Substitutions in a nanobody designed against a YugN-like protein

The target, a YugN-like family protein from Thermoactinomycetaceae: MIFYDSKTKGIKKEFGEMEKLMKKLGFVRWSWDYERVTYDYKLSANGVSYYLRLSGDVVNDKRLEHPKALLELGTPVFSRHFFPHGLDDTAEVPEELKEEVQQLLNDLEKALLEEKK

The starting binder, a 118-residue nanobody: QVQLVEYGGGSVQAGGYLRLSCVASGSTISEYNFGWYRQAPGKERELVASIERDGSTNYADSVKGRFTISRDNAKNTVYLQMNSLKPEDTAVYYCAADNGGLGSYSYWGQGTQVTVSS

In silico complex, binder last:
Amino acid sequence: MIFYDSKTKGIKKEFGEMEKLMKKLGFVRWSWDYERVTYDYKLSANGVSYYLRLSGDVVNDKRLEHPKALLELGTPVFSRHFFPHGLDDTAEVPEELKEEVQQLLNDLEKALLEEKK
Amino acid sequence: QVQLVEYGGGSVQAGGYLRLSCVASGSTISEYNFGWYRQAPGKERELVASIERDGSTNYADSVKGRFTISRDNAKNTVYLQMNSLKPEDTAVYYCAADNGGLGSYSYWGQGTQVTVSS
Repeated sequence: MIFYDSKTKGIKKEFGEMEKLMKKLGFVRWSWDYERVTYDYKLSANGVSYYLRLSGDVVNDKRLEHPKALLELGTPVFSRHFFPHGLDDTAEVPEELKEEVQQLLNDLEKALLEEKK
Repeated sequence: QVQLVEYGGGSVQAGGYLRLSCVASGSTISEYNFGWYRQAPGKERELVASIERDGSTNYADSVKGRFTISRDNAKNTVYLQMNSLKPEDTAVYYCAADNGGLGSYSYWGQGTQVTVSS
């Protein structure tokens, strides 16, 4: 499930800052290369694993994992782990996870839109 | 790409134990999720146990309390400890993996035979 209404899309953050922010929010860096990083928050319901995923692409002249690599963030995606076929992003959020997922989306937007002083 | 080879199959008496190993090559297993499937003759293949890259485990009801899945990332190996074996556990056991990507390719071993005699 893709959260098109989320305000994360187009936000720019330096990689060093993004690493600290996502770790504080409980996200784990799942995968990366020189140009792209993906962060996951794991959820579980009824023995099934789910992930809230946020990715970012490098848009300046740096490469990951340079702390000054500037990431442009995408839209959050909710996925079900369908072992051994990986993730399925067509899955709906289960009822028992809906409140938690909404809270995560709110926390994510708040943290990413917050200016540093 | 990861390649999987199962070891540790064999014949045992009911009530016995076996430990299966799934040895991976071509990539480190730290980024992969693993599971053991089994298939008895004339039956559909079933998931027996799974272990995610974070160590979270799940078990089929038929093996809960008897089987334990584990992973050793340093040895690039996944294990299935099978205790209190029953004749119904007789099957070919397959190691399987995915990498947690969208629509990930499924990686499979060739299988190892487990036979439990009464």

The site consists of target strands and a loop bearing Phe83 and Pro84. The binder's framework, CDR1 and CDR3 gather around that loop, while CDR2 meets target Trp30, Lys42, Ser49, Tyr51 and His81. Numbering is sequential along each chain, not by an antibody scheme.

All structures and binding effects here are computed, and none is measured. Each variant is made from the reference, the best design so far, and its substitutions carry forward only if it becomes the new reference.

Q: Binder Asp98 hydrogen-bonds to target His81 and the backbone of His85 and Gly86, while binder Asn99 grazes target Trp30. Does D98E with N99F reduce the binder's hold?

A: Yes, the predicted hold is greatly reduced. No reliable bound arrangement emerges, so contacts cannot explain the loss or assign it to either substitution.

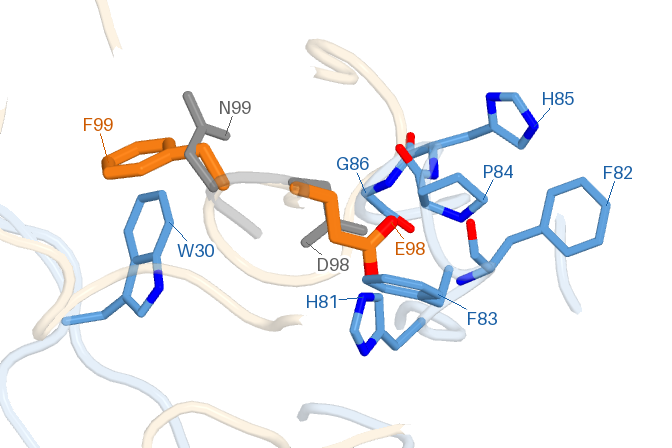
D98E and N99F overlaid on the reference pose near target Trp30, His81 and Phe83, with old side chains gray, new ones orange and target residues blue. These views use one predicted model apiece and draw its polar contacts as dashes; the text goes by what most predictions agree on, which may be fewer bonds.

Q: Binder Asp98 bonds to target His81, binder Gly100 brushes target Gly86 and Leu87, and binder Ser104 shares a backbone hydrogen bond with target His85. Are D98E, G100L and S104H together an upgrade?

A: Yes, a predicted upgrade, and this becomes the reference. Glu98 keeps the His81 bond, Leu100 rests against target Tyr51, His81, Gly86 and Leu87, and His104 bonds to the target backbone at Pro84 and Gly86. Larger side chains may fill the interface better, though none earns the credit alone. D98E is evidently tolerable here, which casts suspicion on N99F in the previous variant.

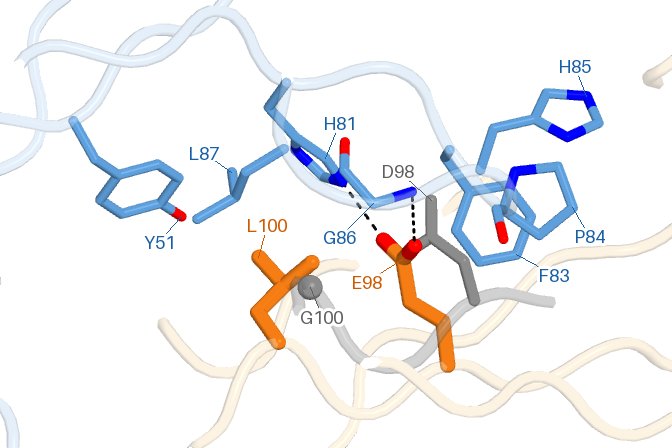
D98E and G100L with target Tyr51, His81, Gly86 and Leu87.

Q: Binder Leu100 lies against target Tyr51, His81, Gly86 and Leu87, while binder Ser106 now hardly reaches target Pro84. Does L100T with S106V make a weaker or stronger partner?

A: Stronger, the prediction suggests, and this is the new reference. Thr100 retains the Leu87 contact, Val106 settles against Pro84, and binder Glu52 regains a hydrogen bond to target His81. Valine plausibly suits the nonpolar proline ring, and the smaller threonine may leave room for Glu52.

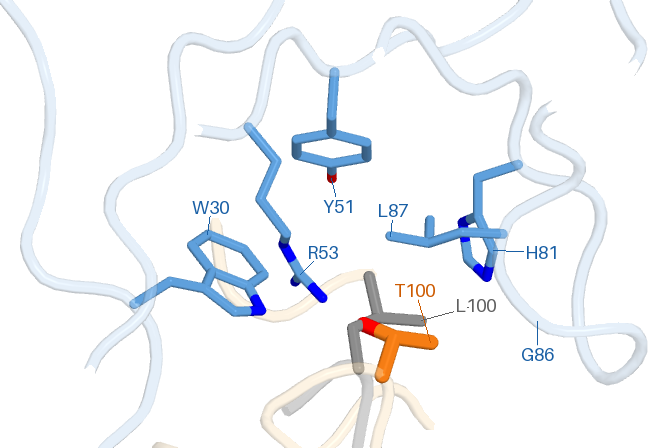
L100T with target Tyr51, Arg53, His81 and Leu87.

Q: Binder Glu52 forms a salt bridge with target Lys42 and hydrogen-bonds to Ser49 and His81, and binder Ser56 also bonds to Lys42. Judge E52Q with S56L: does binding drop?

A: Yes, predicted binding drops. Gln52 hydrogen-bonds to target Lys42, Ser49 and Tyr51 but cannot form the salt bridge, and Leu56 only skims the surface. The lysine probably prefers its charged and polar partners.

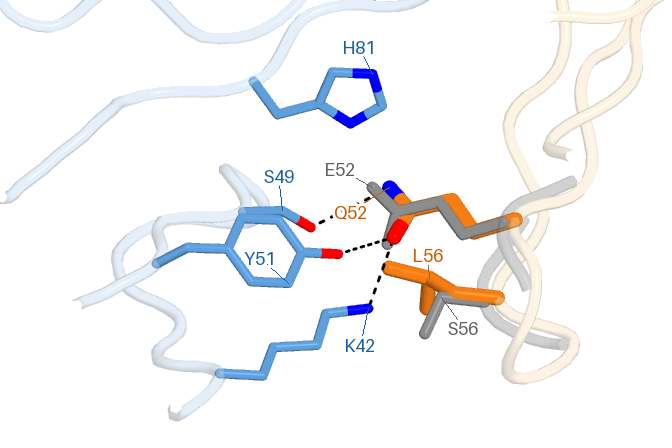
E52Q and S56L with target Lys42, Ser49, Tyr51 and His81.

Q: The backbone of binder Gly101 hydrogen-bonds to target Arg53, and binder Val106 leans on target Pro84. Does G101I with V106T weaken or strengthen the grip?

A: It sharply weakens the modelled grip, leaving no dependable picture of the complex. Isoleucine may crowd a turn that suits glycine, and threonine makes a nonpolar contact more polar, but these effects cannot be separated.

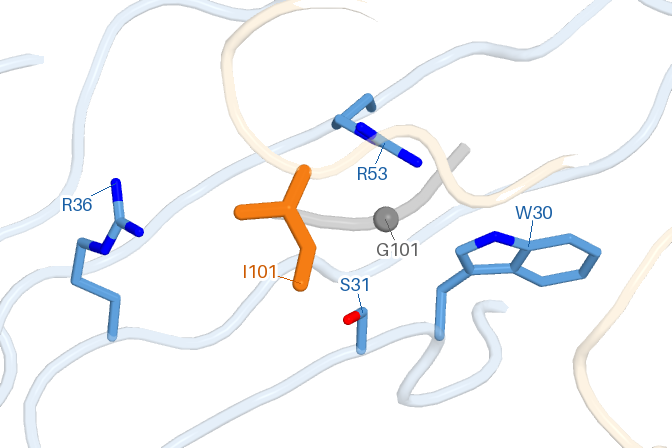
G101I overlaid on the reference pose near target Trp30, Ser31, Arg36 and Arg53.

Q: Binder Phe34 has only a glancing contact with target Phe83, and binder Gly101 bonds to target Arg53. Does F34G with G101E reduce the hold?

A: Yes, the computed hold is much reduced. Glu101 gains a salt bridge with target Arg53 but sits near the like charge of Asp40, and binder Leu102 loses its backbone bond to target Ser31. Repulsion may contribute, as may removing a ring that probably supports the nanobody's core.

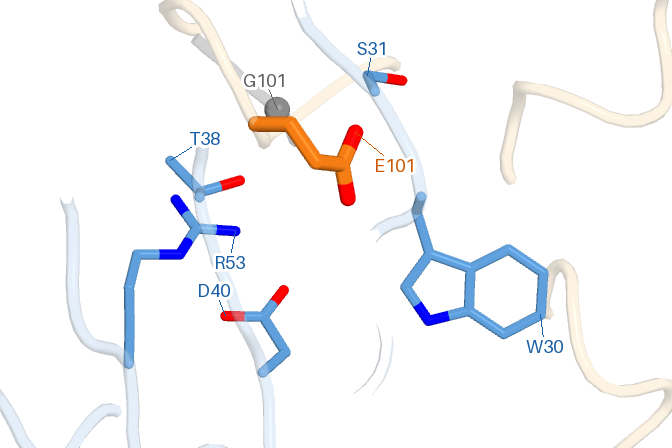
G101E with target Trp30, Ser31, Asp40 and Arg53.

Q: Binder Asn33 touches target Phe83, and binder Leu102 nestles among target Ser31, Trp32, Asp33, Arg36 and Val37. Is N33D with L102S an upgrade?

A: No, it is a large predicted downgrade. Asp33 contacts target His81 and Phe83, but Ser102 scarcely reaches Ser31 and Arg36. Losing leucine's nonpolar bulk is a likely cause, though this pair alone cannot establish it.

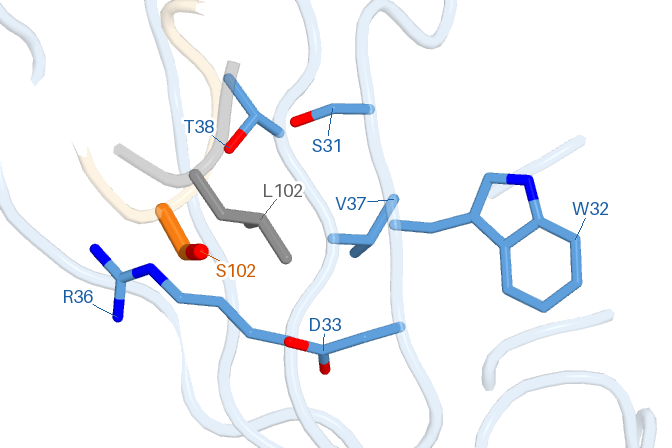
L102S with target Ser31, Trp32, Arg36 and Val37.

Q: Binder Ser50 touches target Phe83, binder Ser56 bonds to target Lys42, and binder Asn58 grazes target Gly47. Do S50G, S56T and N58Q make a weaker or stronger partner?

A: Far weaker, by the prediction. Thr56 keeps the bond and Gln58 stays peripheral, but binder Gly50 and Ala96 both lose their packing against Phe83. A looser enclosure of that ring may be responsible, although the contact changes look modest for such a loss.

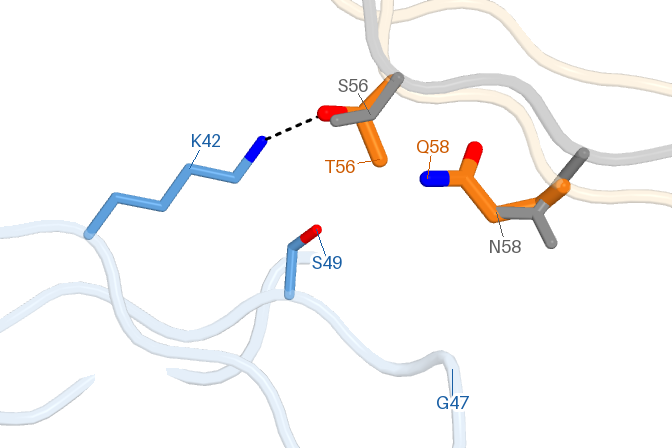
S56T and N58Q with target Lys42, Gly47 and Ser49.

Q: Binder Gly35 lies just within reach of target Phe83, and binder Ser56 bonds to target Lys42. Judge G35I with S56M: does binding drop?

A: Yes, computed binding drops steeply. Ile35 meets target Phe83 and Pro84, but binder Tyr37 and Leu47 come away from Phe83, and Met56 trades the lysine bond for contact with target Gly47. The isoleucine may displace good packing as it adds its own.

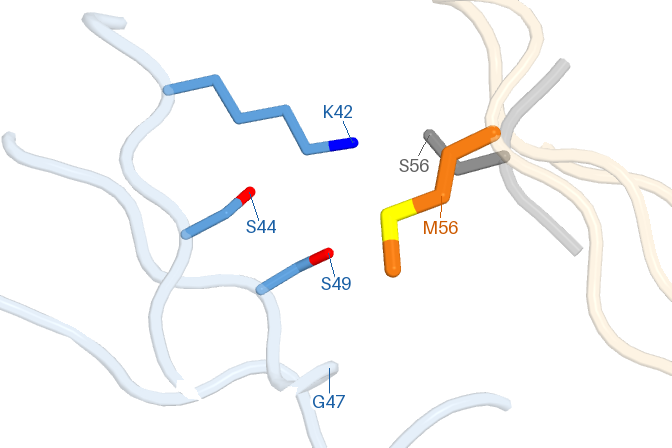
S56M with target Lys42, Ser44, Gly47 and Ser49.

Q: Binder Asn33 touches target Phe83, and binder Leu102 occupies the patch around target Trp32. Does N33D with L102F weaken or strengthen the grip?

A: Neither: the predicted grip is essentially unchanged, and the reference stays. Phe102 covers much the same patch and reaches target Thr38. This variant differs from the N33D and L102S variant only at position 102, so serine accounts for the gap between them, probably because the patch needs a large hydrophobic side chain.

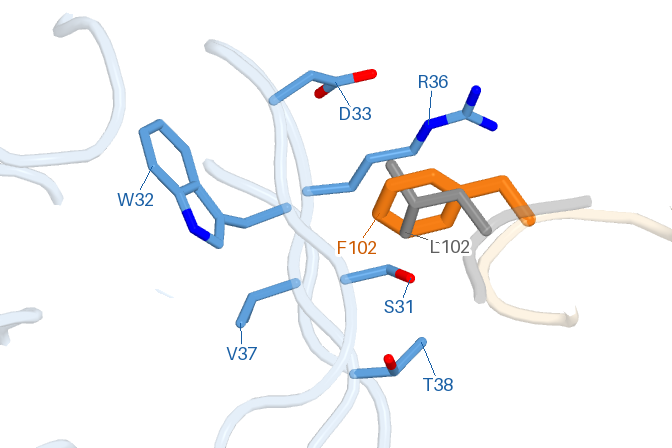
L102F with target Ser31, Trp32, Arg36, Val37 and Thr38.

Q: Binder Thr100 touches target Leu87 and bonds through its backbone to target Arg53, while binder Leu102 lies against target Trp32. Does T100R with L102V reduce the hold?

A: Yes, the expected hold is severely reduced, and the binder has no trustworthy placement. Arginine may be repelled by target Arg53, and valine may be too short for its patch, but no contacts confirm either idea.

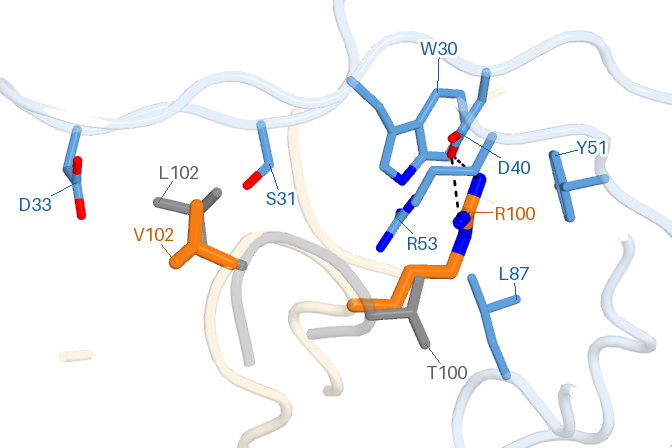
T100R and L102V with target Trp30, Ser31, Arg53 and Leu87.

Q: Binder Glu98 bonds to target His81 and the backbone of His85 and Gly86, and binder Gly101 bonds to target Arg53. Is E98Q with G101I an upgrade?

A: No, it is a major predicted downgrade, with the binding geometry left uncertain. Both variants containing G101I fare badly, which suggests a need for glycine, though losing the charge at 98 could also matter.

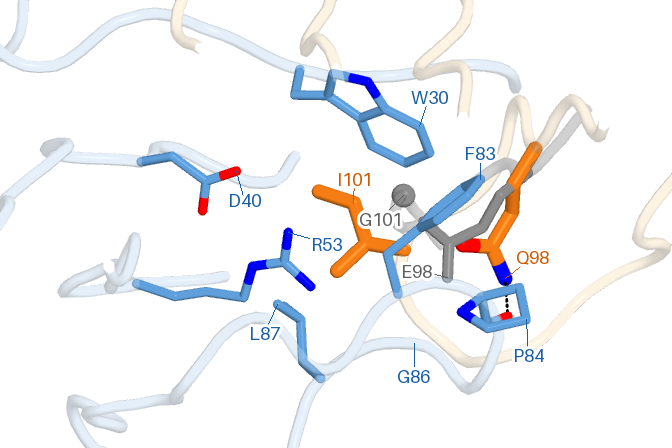
E98Q and G101I with target Trp30, Arg53, Phe83 and Gly86.

Q: Binder Glu52 pairs with target Lys42, and binder Thr100 touches target Leu87. Does E52S with T100D make a weaker or stronger partner?

A: Much weaker, it appears from the computation, which yields no reliable contacts. Serine cannot replace the salt bridge, and aspartate may be costly to bury beside a leucine.

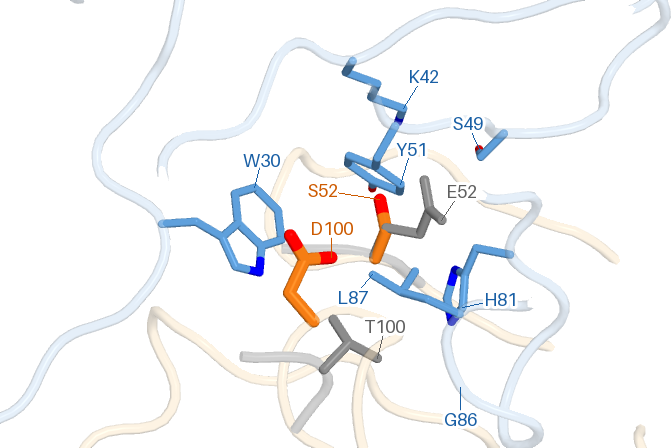
E52S and T100D overlaid on the reference pose near target Lys42, Tyr51, His81 and Leu87.

Q: Binder Phe34 and Gly35 lightly brush target Phe83, and binder Glu52 links target Lys42, Ser49 and His81. Judge F34M, G35W and E52Y together: does binding drop?

A: Yes, predicted binding falls a long way, and no convincing complex forms. The large rings may overcrowd the site while the salt bridge is lost, but the blame cannot be apportioned.

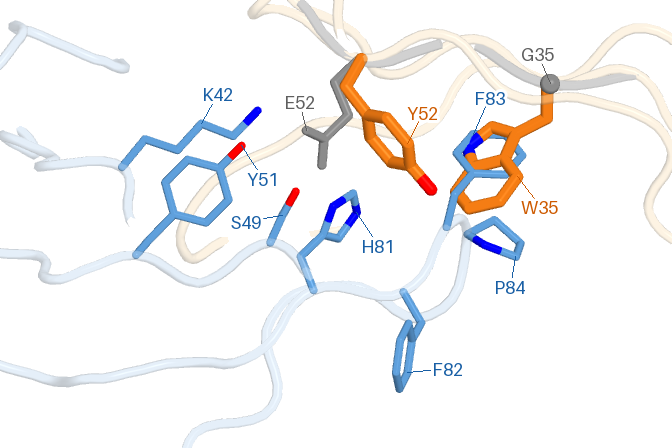
E52Y and G35W overlaid on the reference pose near target Lys42, His81, Phe83 and Pro84.

Q: Binder Phe34 grazes target Phe83, and binder Ala96 rests against the same ring. Does F34Y with A96V weaken or strengthen the grip?

A: It strengthens the predicted grip, and this variant becomes the reference. Val96 contacts both target Phe83 and Pro84, although binder Tyr37 gives up its Phe83 contact. Tyr34 remains marginal to the interface, so valine's added nonpolar surface is the likelier explanation, but it is not tested alone.

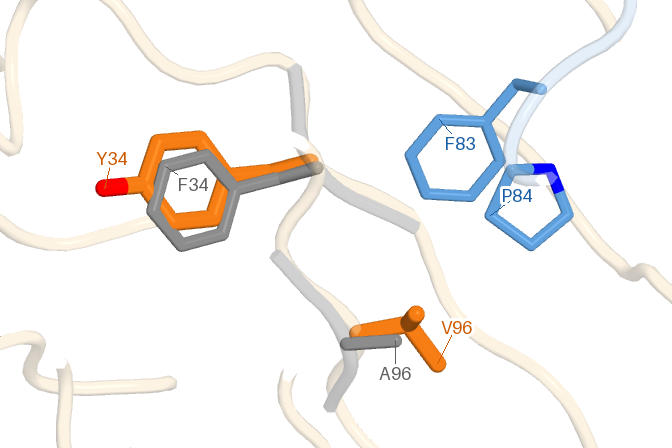
A96V and F34Y with target Phe83 and Pro84.

Q: Binder Arg53 lies on target Trp30 and bonds to its backbone, while binder Asp54 forms a salt bridge with target Lys42. Does R53W with D54W reduce the hold?

A: Yes, the modelled hold is reduced. Both tryptophans reach target Val28, with Trp53 against Trp30 and Trp54 against Lys42. The extra packing apparently fails to repay the lost hydrogen bond and salt bridge.

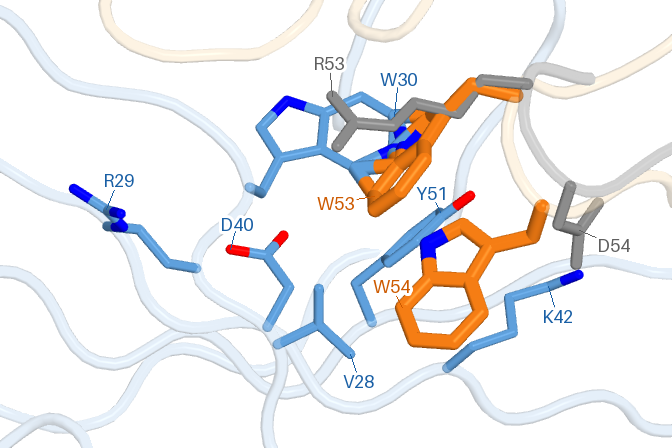
R53W and D54W with target Val28, Trp30 and Lys42.

Q: Binder Arg53 bonds to the backbone of target Trp30, binder Glu98 to that of target His85 and Gly86, and binder His104 to that of target Pro84 and Gly86. Are R53L, E98T and H104L together an upgrade?

A: No, they are a steep predicted downgrade, with no credible bound structure to inspect. Leucine side chains cannot hydrogen-bond and threonine is short and uncharged, so lost polar anchoring is a reasonable guess.

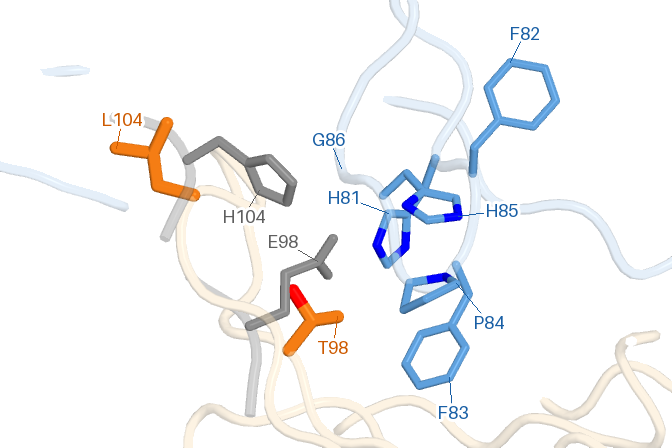
E98T and H104L with target His81, Pro84, His85 and Gly86.

The best design overall carries F34Y, A96V, D98E, G100T, S104H and S106V. It is predicted to bind far better than the start, with a confidently modelled interface.

Its sequence: QVQLVEYGGGSVQAGGYLRLSCVASGSTISEYNYGWYRQAPGKERELVASIERDGSTNYADSVKGRFTISRDNAKNTVYLQMNSLKPEDTAVYYCVAENTGLGHYVYWGQGTQVTVSS

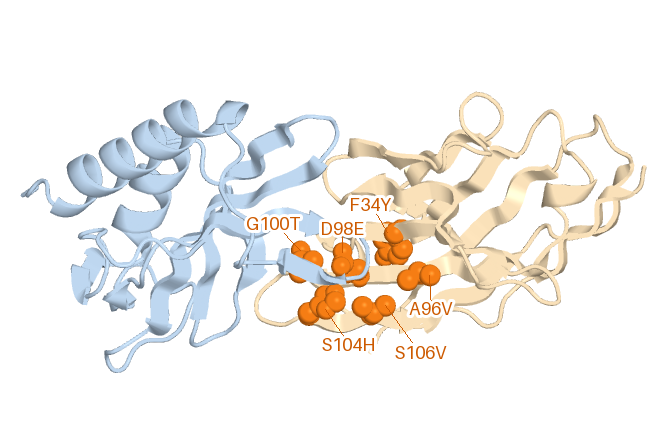
The whole final complex, with the target pale blue, the binder pale orange and side chains that differ from the start as orange spheres.

The predictions favor a close, largely nonpolar enclosure of target Phe83 and Pro84, supplied by binder Asn33, Tyr37, Leu47, Ser50, Val96 and Val106. Modest growth to valine at 96 and 106 accompanies gains, whereas bulk at 35 or glycine at 50 accompanies losses.

Beside that enclosure they favor polar partners. Binder Glu52, Asp54 and Ser56 offer acids and a hydroxyl to target Lys42, binder Arg53 bonds to the backbone of target Trp30, and binder Glu98 and His104 engage the target backbone from Pro84 to Gly86. Within CDR3, they favor an uncharged residue such as threonine at 100, glycine at 101, and a large hydrophobic side chain, leucine or phenylalanine, at 102 against target Trp32.

The predictions argue against shrinking binder position 102, charging 100, enlarging 101, removing the aromatic ring at 34, or trading salt bridges and hydrogen bonds for hydrophobic bulk. Because the substitutions come in groups, most of these preferences remain inferences, with position 102 the most directly supported.